# Nanobody replacements against the CENPB-type domain of Tigger transposable element-derived protein 2

The surface this nanobody covers is mostly helical, with a hydrophobic patch of aromatic and aliphatic side chains and several charged residues nearby. It belongs to the HTH CENPB-type domain of human Tigger transposable element-derived protein 2. Nothing here is measured in a lab: the structures are predicted, and every effect is judged by computation.

Target sequence: KRKSMKSSTYEELDRVMIEWFNQQKTDGIPVSGTICAKQAKFFFDALGMEGDFNASSGWLTRFKQRHGIPKAA

Starting nanobody: DVQLVESGGGLVQAGGSLRLSCAASGFTFRNYPTYWGRQAPGKGREWVSGISKGGGGEAYASSVKGRFTISRDNAKNTLYLQMNNLKPEDTALYYCAKPKDRPRDGFYWGQGTQVTVSS

The two are predicted to dock like this:
């Protein structure tokens, strides 16, 4: 079976992204959807996650919704 | 009891190089991804580079890609950042970081090592 991204792998990505987002809020730095996608790609690569990162992935969409991050732009 | 101690910072002229080290203790270093961040005066902290626990995955901010190289030595519990072709905009306090365990979200951060790049 082809490799699949199990929930535990995305749990690690979620954790680092939440910490990053909270740091941005503490520093008063606005977070756009583009900045969020770029940062998620950074952590995806740094975690050694397999597969291609997709900025429109369901996980990224839900992360943006959860934190009030604009969908476009 | 987690400790992350950065070293290797200093004053360097533009175009120069520095190698930063981060000595880790108080946790099983090889089991965690680790990262470098930096904070320039008057700015928020930015993520610079990261490396997976086995070293197979590497990430870089676009502003440093091609100039900085992250590495780790799991036998020595040490994370490194080789910084080449340094620019004045690289001036910052550089920190290493590791994610916290599951009971709490977030990261442990070191005290930082200062890098100052003069033109």
């Amino acid at each position: 079976k082809r490799k699949s991204m199990k929930s535990s792998t995305y749990e690690e990505l979620d954790r680092v992204m939440i910490e990053w987002f909270n740091q941005q809020k503490t520093d008063g730095i606005p977070v756009s959807g583009t900045i969020c996608a770029k940062q998620a790609k950074f952590f995806f690569d740094a975690l050694g996650m397999e597969g291609d990162f997709n900025a429109s992935s369901g996980w990224l969409t839900r992360f943006k919704q959860r934190h009030g991050i604009p969908k476009a732009a | 009891d987690v400790q992350l101690v950065e070293s290797g910072g200093g004053l360097v002229q533009a175009g120069g190089s520095l190698r930063l080290s981060c000595a880790a203790s108080g946790f099983t270093f090889r089991n965690y991804p680790t990262y470098w961040g930096r904070q320039a005066p008057g700015k928020g902290r930015e993520w610079v580079s990261g490396i997976s626990k086995g070293g197979g995955g590497e990430a870089y901010a676009s502003s440093v890609k091609g100039r900085f190289t992250i590495s780790r030595d799991n036998a020595k519990n040490t994370l490194y950042l080789q910084m080449n072709n340094l620019k004045p905009e690289d001036t910052a306090l550089y920190y290493c970081a590791k994610p916290k365990d599951r009971p709490r979200d977030g990261f442990y951060w070191g005290q930082g090592t200062q890098v100052t790049v003069s033109s």

Numbering runs sequentially along each chain, without an antibody scheme. In the starting model, the binder's framework residue W47 lies against target W20, Q39, F42 and F43. Binder Y35 in CDR1 and A59 in CDR2 both meet target F42 and A46, while F107 in CDR3 covers target V16 and E19. Each design is made from the running best, initially this starting sequence.

## Design 1: I51V/P99Y

Binder I51 in CDR2 grazes target A46, and P99 in CDR3 grazes target R15. The binder bearing I51V/P99Y is predicted to stick far worse than the running best. No reliable pose emerges, so contacts cannot show which replacement is responsible. Both are dropped.

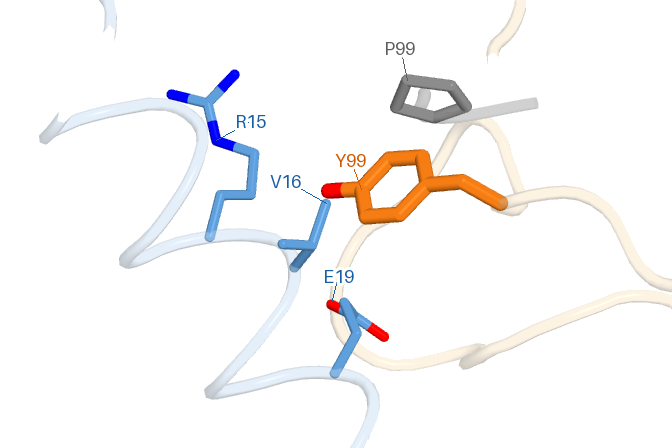
P99Y, with the old side chain in gray, the new one in orange, and target R15, V16 and E19 in blue. Throughout, dashed lines are the polar contacts of just the one model drawn; a bond that most other predictions lack is treated as absent in the text.

## Design 2: G50L/P99E

Binder G50 in CDR2 lightly touches target F42 and A46, and P99 again starts beside target R15. The modelled interaction with the G50L/P99E variant suffers badly, and the start remains the running best. The pose is uncertain. Leucine may crowd a spot where glycine fits, but its effect is not isolated.

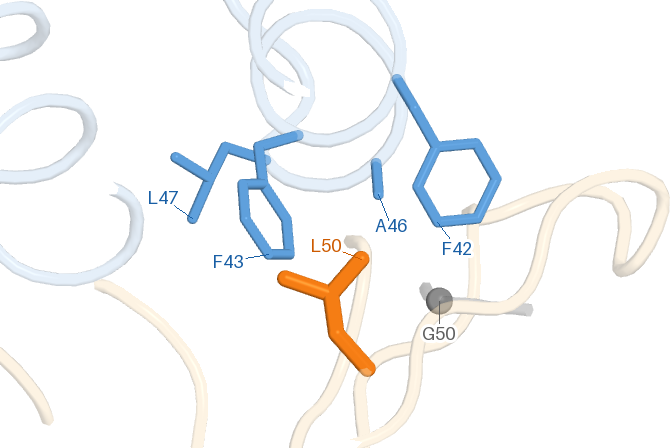
G50L with target F42, F43, A46 and L47.

## Design 3: Y35M/A59F

Binder Y35 rests on target F42, F43 and A46, and A59 on target F42, D45 and A46. When Y35M/A59F is introduced, predicted binding declines steeply, so the pair is discarded. The binder cannot be placed with confidence. Removing one aromatic ring and adding another in place of a methyl group plausibly spoils a close fit.

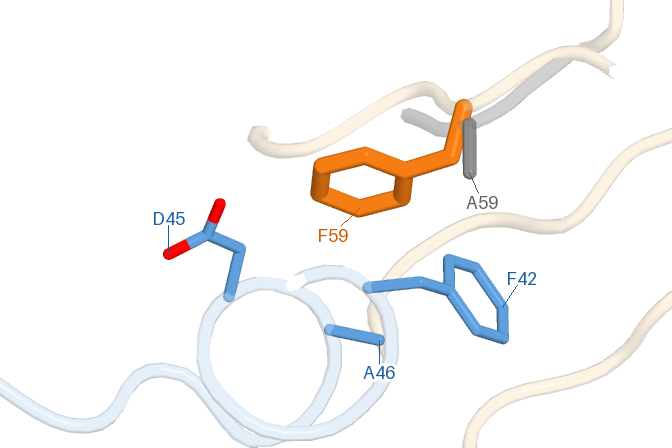
A59F with target F42, D45 and A46, the old binder overlaid on the new pose.

## Design 4: P33T/E58T

Binder P33 in CDR1 sits against target L47, while E58 in CDR2 just reaches target D45. The P33T/E58T variant is expected to bind more strongly and becomes the running best.

T33 contacts target A46 as well as L47, and T58 forms a backbone-to-backbone hydrogen bond with target D45. Removing a negative charge near that aspartate may help, as may the extra packing, but the credit cannot be divided.

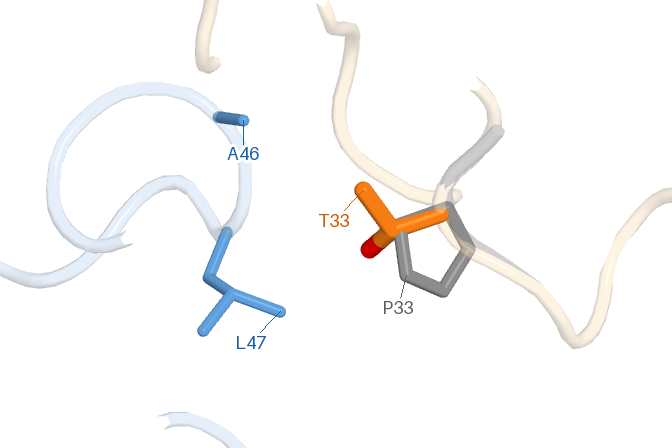
P33T with target A46 and L47.

## Design 5: S52Y/T58P

In CDR2, binder S52 and T58 pair their backbones with those of target A46 and D45 respectively, and S52 also leans on target L47. Much weaker binding is computed for S52Y/T58P, which is set aside. There is no dependable pose to inspect. Proline lacks an amide hydrogen and tyrosine is bulky, so either could upset the pairing.

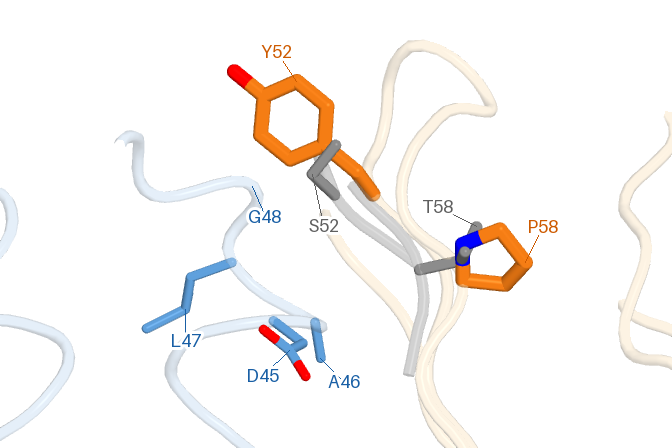
S52Y/T58P with target D45, A46, L47 and G48.

## Design 6: P103E

Consider P103E, at a CDR3 proline that brushes target R15 and E19. Predicted affinity is neither clearly raised nor lowered, and proline stays. E103 finds no lasting contact, binder K53 loses a salt bridge with target E12, and binder D105 approaches the like-charged target E19. These changes look unfavorable and do not explain the even result.

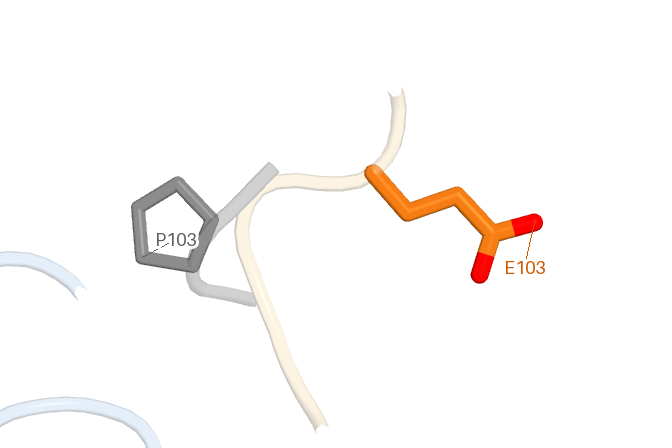
P103E, the old binder overlaid on the new pose, with no target residue near enough to draw.

## Design 7: P99L

In the running best, binder P99 has no consistent contact with the target. The binder bearing P99L is predicted to stick better, and it takes over as the running best.

L99 nestles against target R15, V16 and E19. Backbone hydrogen bonds also appear from binder K100 to target R15 and from binder R104 to target E19. Leucine probably fills space over the valine and the aliphatic stems of the two charged residues, and losing proline may also let CDR3 settle closer.

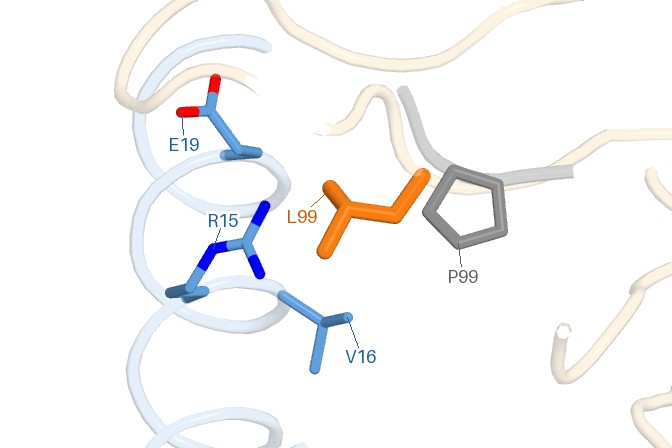
P99L with target R15, V16 and E19.

## Design 8: L99E/D105V

Binder L99 covers target R15, V16 and E19, while D105 in CDR3 skims target E19. The modelled interaction with the L99E/D105V variant is essentially unaffected, so neither replacement is kept.

E99 still meets target V16 and forms a salt bridge with target R15, but sits near the negative target E12. V105 lies against target E19, which loses its backbone hydrogen bonds from binder R104 and G106. Binder K53 and R102 pick up target S7 and E11, respectively. Gains and losses may simply cancel.

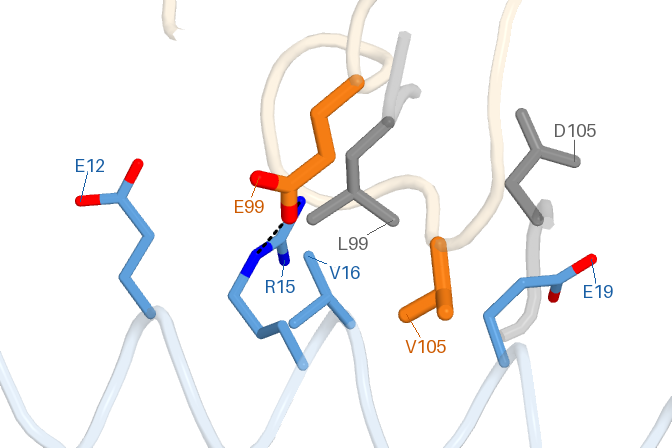
L99E/D105V with target E12, R15, V16 and E19.

## Design 9: T33Q/G106D

Binder T33 contacts target A46 and L47, and G106 in CDR3 makes a backbone hydrogen bond to target E19. With T33Q/G106D introduced, predicted binding declines sharply, and the running best stands. No trustworthy pose results. Glutamine could be too long for its site, or aspartate could repel target E19.

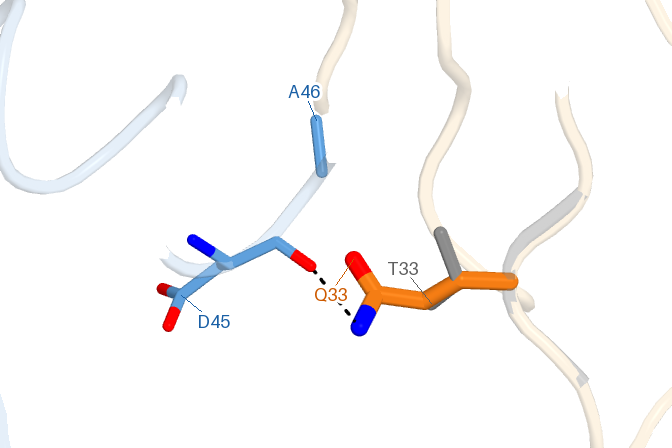
T33Q with target D45 and A46, the old binder overlaid on the new pose.

## Design 10: R30Y/N31D

Binder R30 and N31 in CDR1 have no stable target partners. The R30Y/N31D variant is expected to bind about as strongly and is not carried forward. Neither new residue engages the target, although binder R102 gains a backbone hydrogen bond to target R15. These positions probably lie outside the working interface.

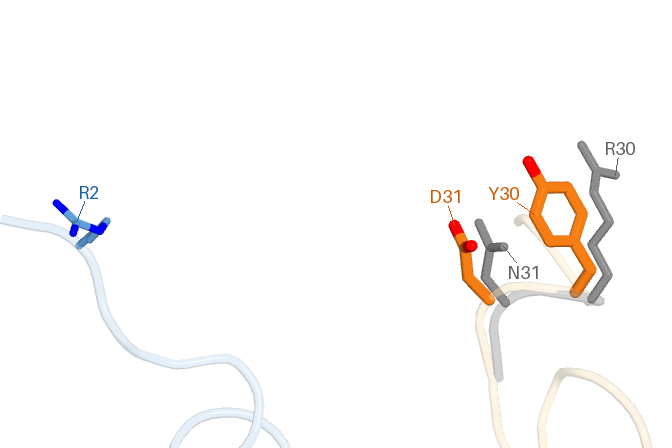
R30Y/N31D with target R2.

## Design 11: N31D/R102S

Binder N31 lacks a steady contact, and R102 in CDR3 only grazes target R15. Computed binding for N31D/R102S is about unaltered, leaving the running best in place. D31 remains unengaged, while S102 makes a backbone hydrogen bond to target R15. The binder's arginine side chain seems dispensable here.

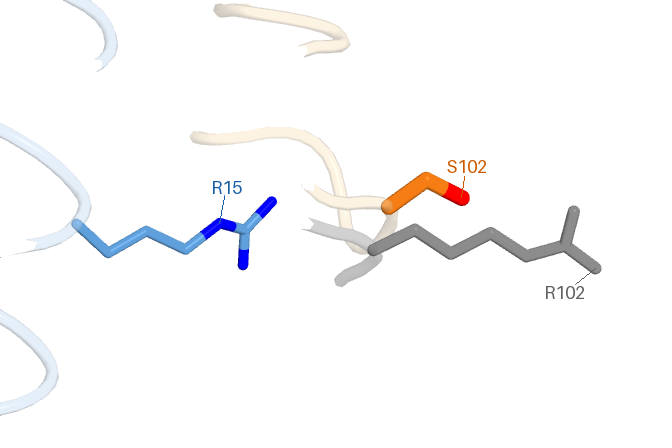
R102S with target R15.

## Design 12: T33L

Consider T33L, where the binder's threonine rests on target A46 and L47. Predicted affinity is greatly lowered, and the replacement is rejected.

L33 touches the same two residues, but binder Y35 loses target F42 and A46, and binder S52 loses target L47. The larger side chain probably props its neighbors away from the surface, even though its hydrophobic character suits the patch.

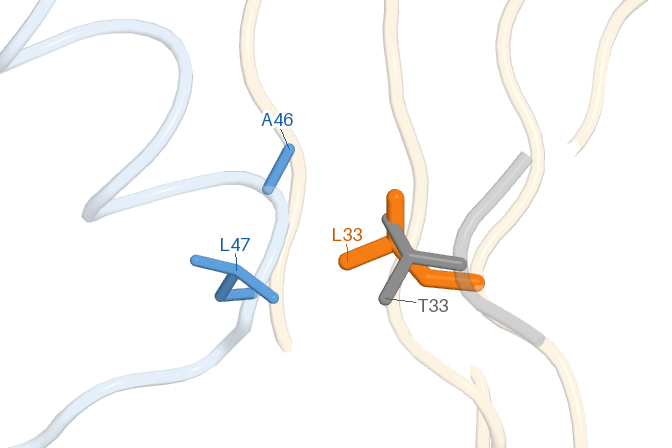
T33L with target A46 and L47.

## Design 13: T33A/R104G

Binder T33 lies against target A46 and L47, and R104 in CDR3 has a backbone hydrogen bond to target E19. The binder bearing T33A/R104G is predicted to stick better and becomes the running best.

A33 only brushes target A46 and L47, and G104 keeps the hydrogen bond, which needs no binder side chain. Alanine may leave its neighbors more room, or glycine may ease the loop's turn. Neither is tested alone.

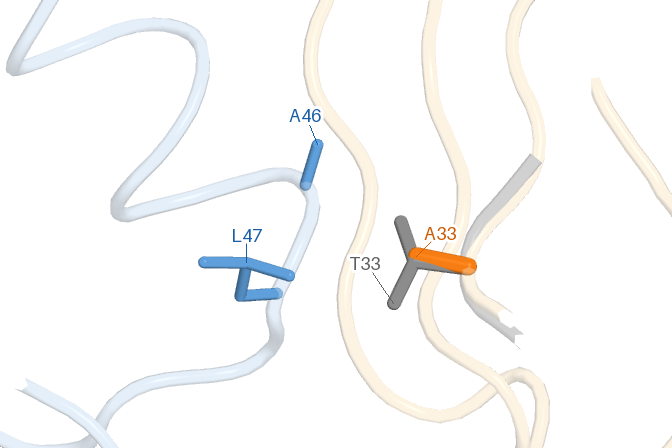
T33A with target A46 and L47.

## Design 14: S52R/P103W

Binder S52 bonds to the backbone of target A46 and touches target L47, and P103 now rests on target R15. The modelled interaction with the S52R/P103W variant suffers heavily, so both are dropped. The pose is unresolved, though either large side chain might obstruct a close approach.

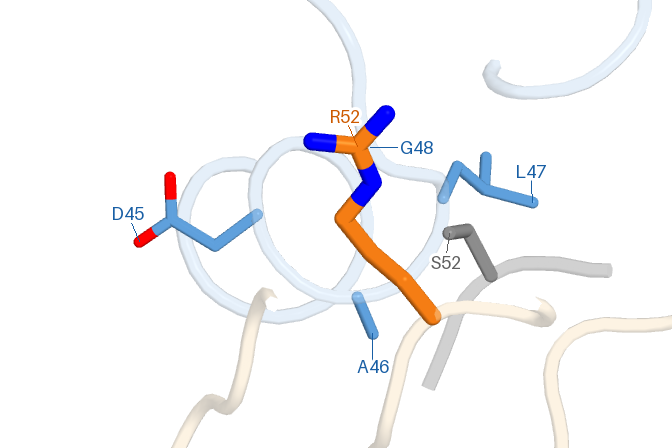
S52R with target D45, A46, L47 and G48.

## Design 15: A33F/S52F

Binder A33 and S52 both face target A46 and L47, the alanine only loosely. When A33F/S52F goes into the running best, predicted binding declines markedly, and the pair is discarded.

F33 reaches target E12 and L47. F52 keeps the backbone bond to target A46 and covers target L47 and G48. However, binder Y35 loses target F42, and binder W47 loses target W20 and Q39. The new rings seem to gain local contacts at the expense of the aromatic core.

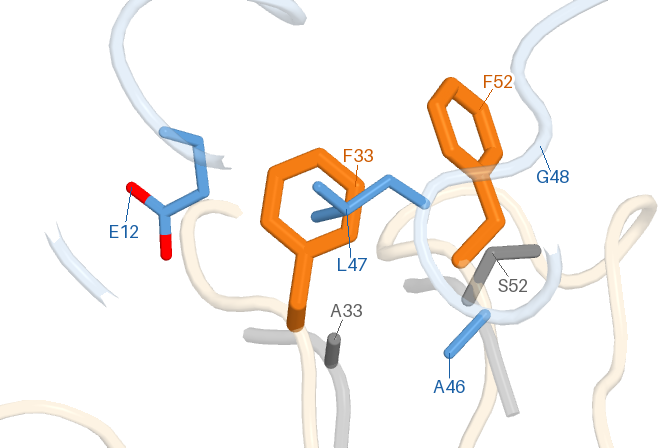
A33F/S52F with target E12, A46, L47 and G48.

## Design 16: K100G/P103R

In CDR3, binder K100 skims target R15, while P103 presses against it. The K100G/P103R variant is expected to bind about as strongly, so the running best is retained. R103 only grazes target R15 and E19. A backbone hydrogen bond from G100 to target R15 and a salt bridge from binder K53 to target E12 may make up for the lost packing.

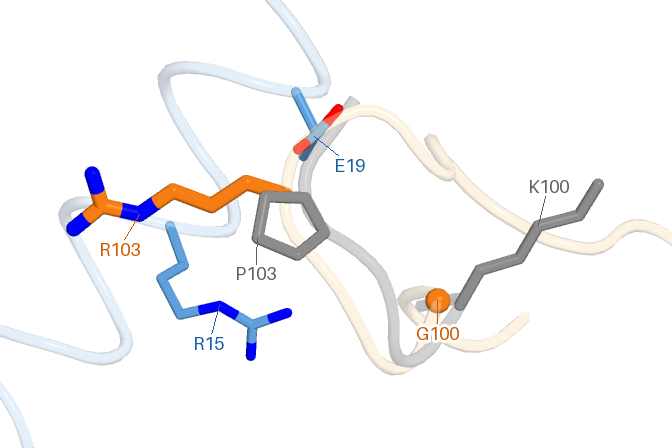
K100G/P103R with target R15 and E19.

## Design 17: P103R/D105S

Binder P103 sits on target R15, and D105 lightly touches target E19. Weaker binding is computed for P103R/D105S, which is not kept.

R103 holds no steady contact, and S105 stays marginal. Binder G104 loses its bond to target E19, and binder F107 leaves target F43. A new salt bridge from binder R102 to target E11 apparently does not compensate.

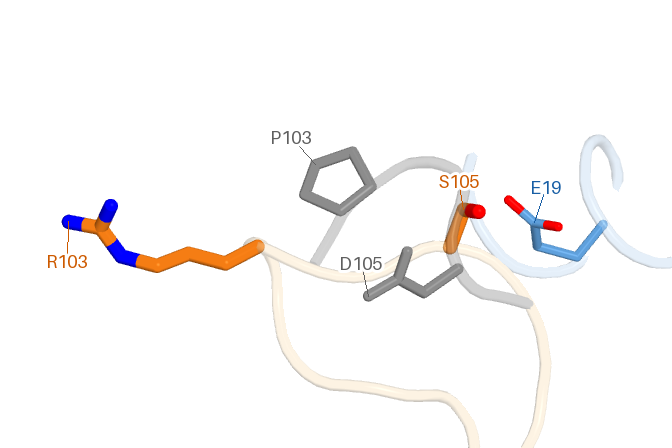
P103R/D105S with target E19, the old binder overlaid on the new pose.

## Design 18: P103R

Consider P103R alone, again replacing the binder proline that lies on target R15. Predicted affinity is much lowered, and proline stays.

R103 has no lasting partner. Binder L99 and R102 gain contacts with target E12 and E11, while binder Y35, W47 and L99 lose target F42, Q39 and E19, respectively. Proline probably helps seat this version of CDR3, although it is replaceable in design 6, where it scarcely meets the target. By comparison, K100G appears to offset the cost of arginine, and D105S to soften it.

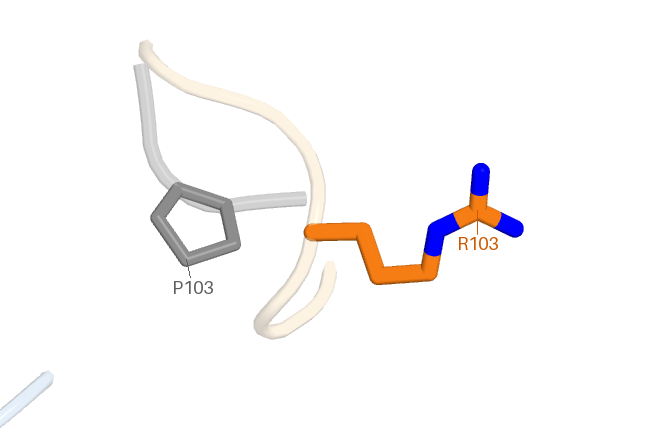
P103R, the old binder overlaid on the new pose, with no target residue within drawing range.

## Design 19: G57N/P103Y

Binder G57 in CDR2 brushes target D45, A46 and G48, and P103 contacts target R15. The binder bearing G57N/P103Y is predicted to stick far worse than the running best and is set aside.

N57 meets target G48, while Y103 finds no steady hold. Binder R45 and R102 gain target Q23 and M5, but binder W47, S52 and L99 lose target W20, L47 and E19, respectively. This suggests a shifted binder, which either replacement could cause.

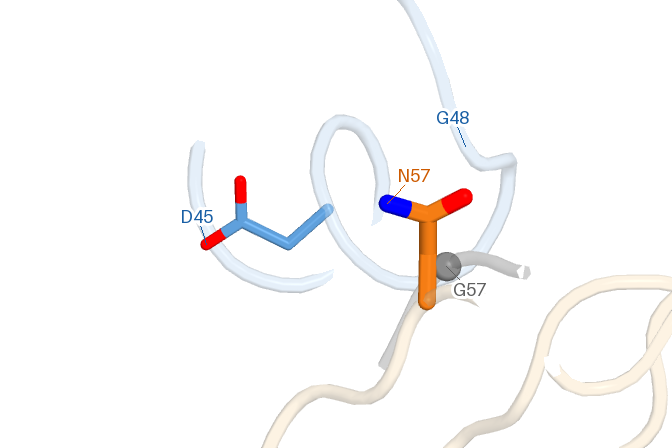
G57N with target D45 and G48.

## The overall best

Design 13 ranks highest, carrying P33A/E58T/P99L/R104G relative to the start. Its predicted binding is far better than the starting nanobody's, and its interface is modelled with confidence.

Final sequence: DVQLVESGGGLVQAGGSLRLSCAASGFTFRNYATYWGRQAPGKGREWVSGISKGGGGTAYASSVKGRFTISRDNAKNTLYLQMNNLKPEDTALYYCAKLKDRPGDGFYWGQGTQVTVSS

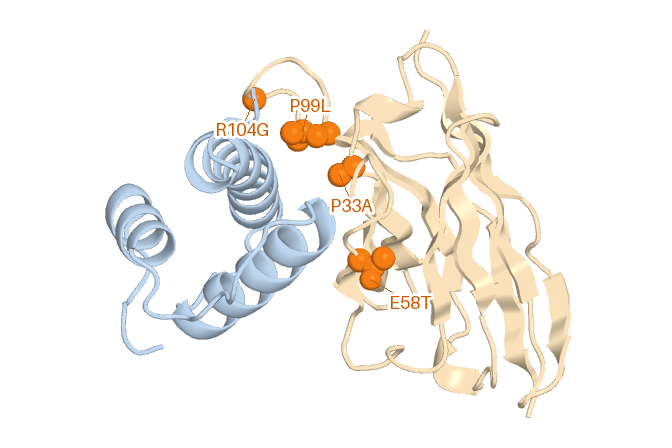
The whole final complex, with the target in pale blue, the binder in pale orange, and side chains that differ from the start as orange spheres.

## What this target wants from a binder

The predictions favor an undisturbed aromatic core, with binder Y35 and W47 over target F42 and F43, W47 also reaching target W20 and Q39, and a small A59 alongside. Near target A46 and L47, they favor compact residues: alanine or threonine at binder position 33, and serine at 52 with its backbone hydrogen bond. Neutral threonine at binder position 58 is part of a favored pair.

On target R15, V16 and E19, the models favor a closely seated CDR3. Binder L99, P103 and F107 provide packing, D101 makes a backbone hydrogen bond to target R15, and G104 and G106 do the same to target E19. P99L is the only replacement predicted to improve binding when made alone, though glutamate there does about as well as leucine when paired with D105V.

The predictions disfavor bulk at binder position 33, and probably at 52, where large residues are tried only in pairs. They also disfavor P103R by itself in the final loop. Binder positions 30, 31 and 102 tolerate the replacements tried. New contacts at the rim generally bring no predicted benefit when Y35 or W47 loses its hold on the target.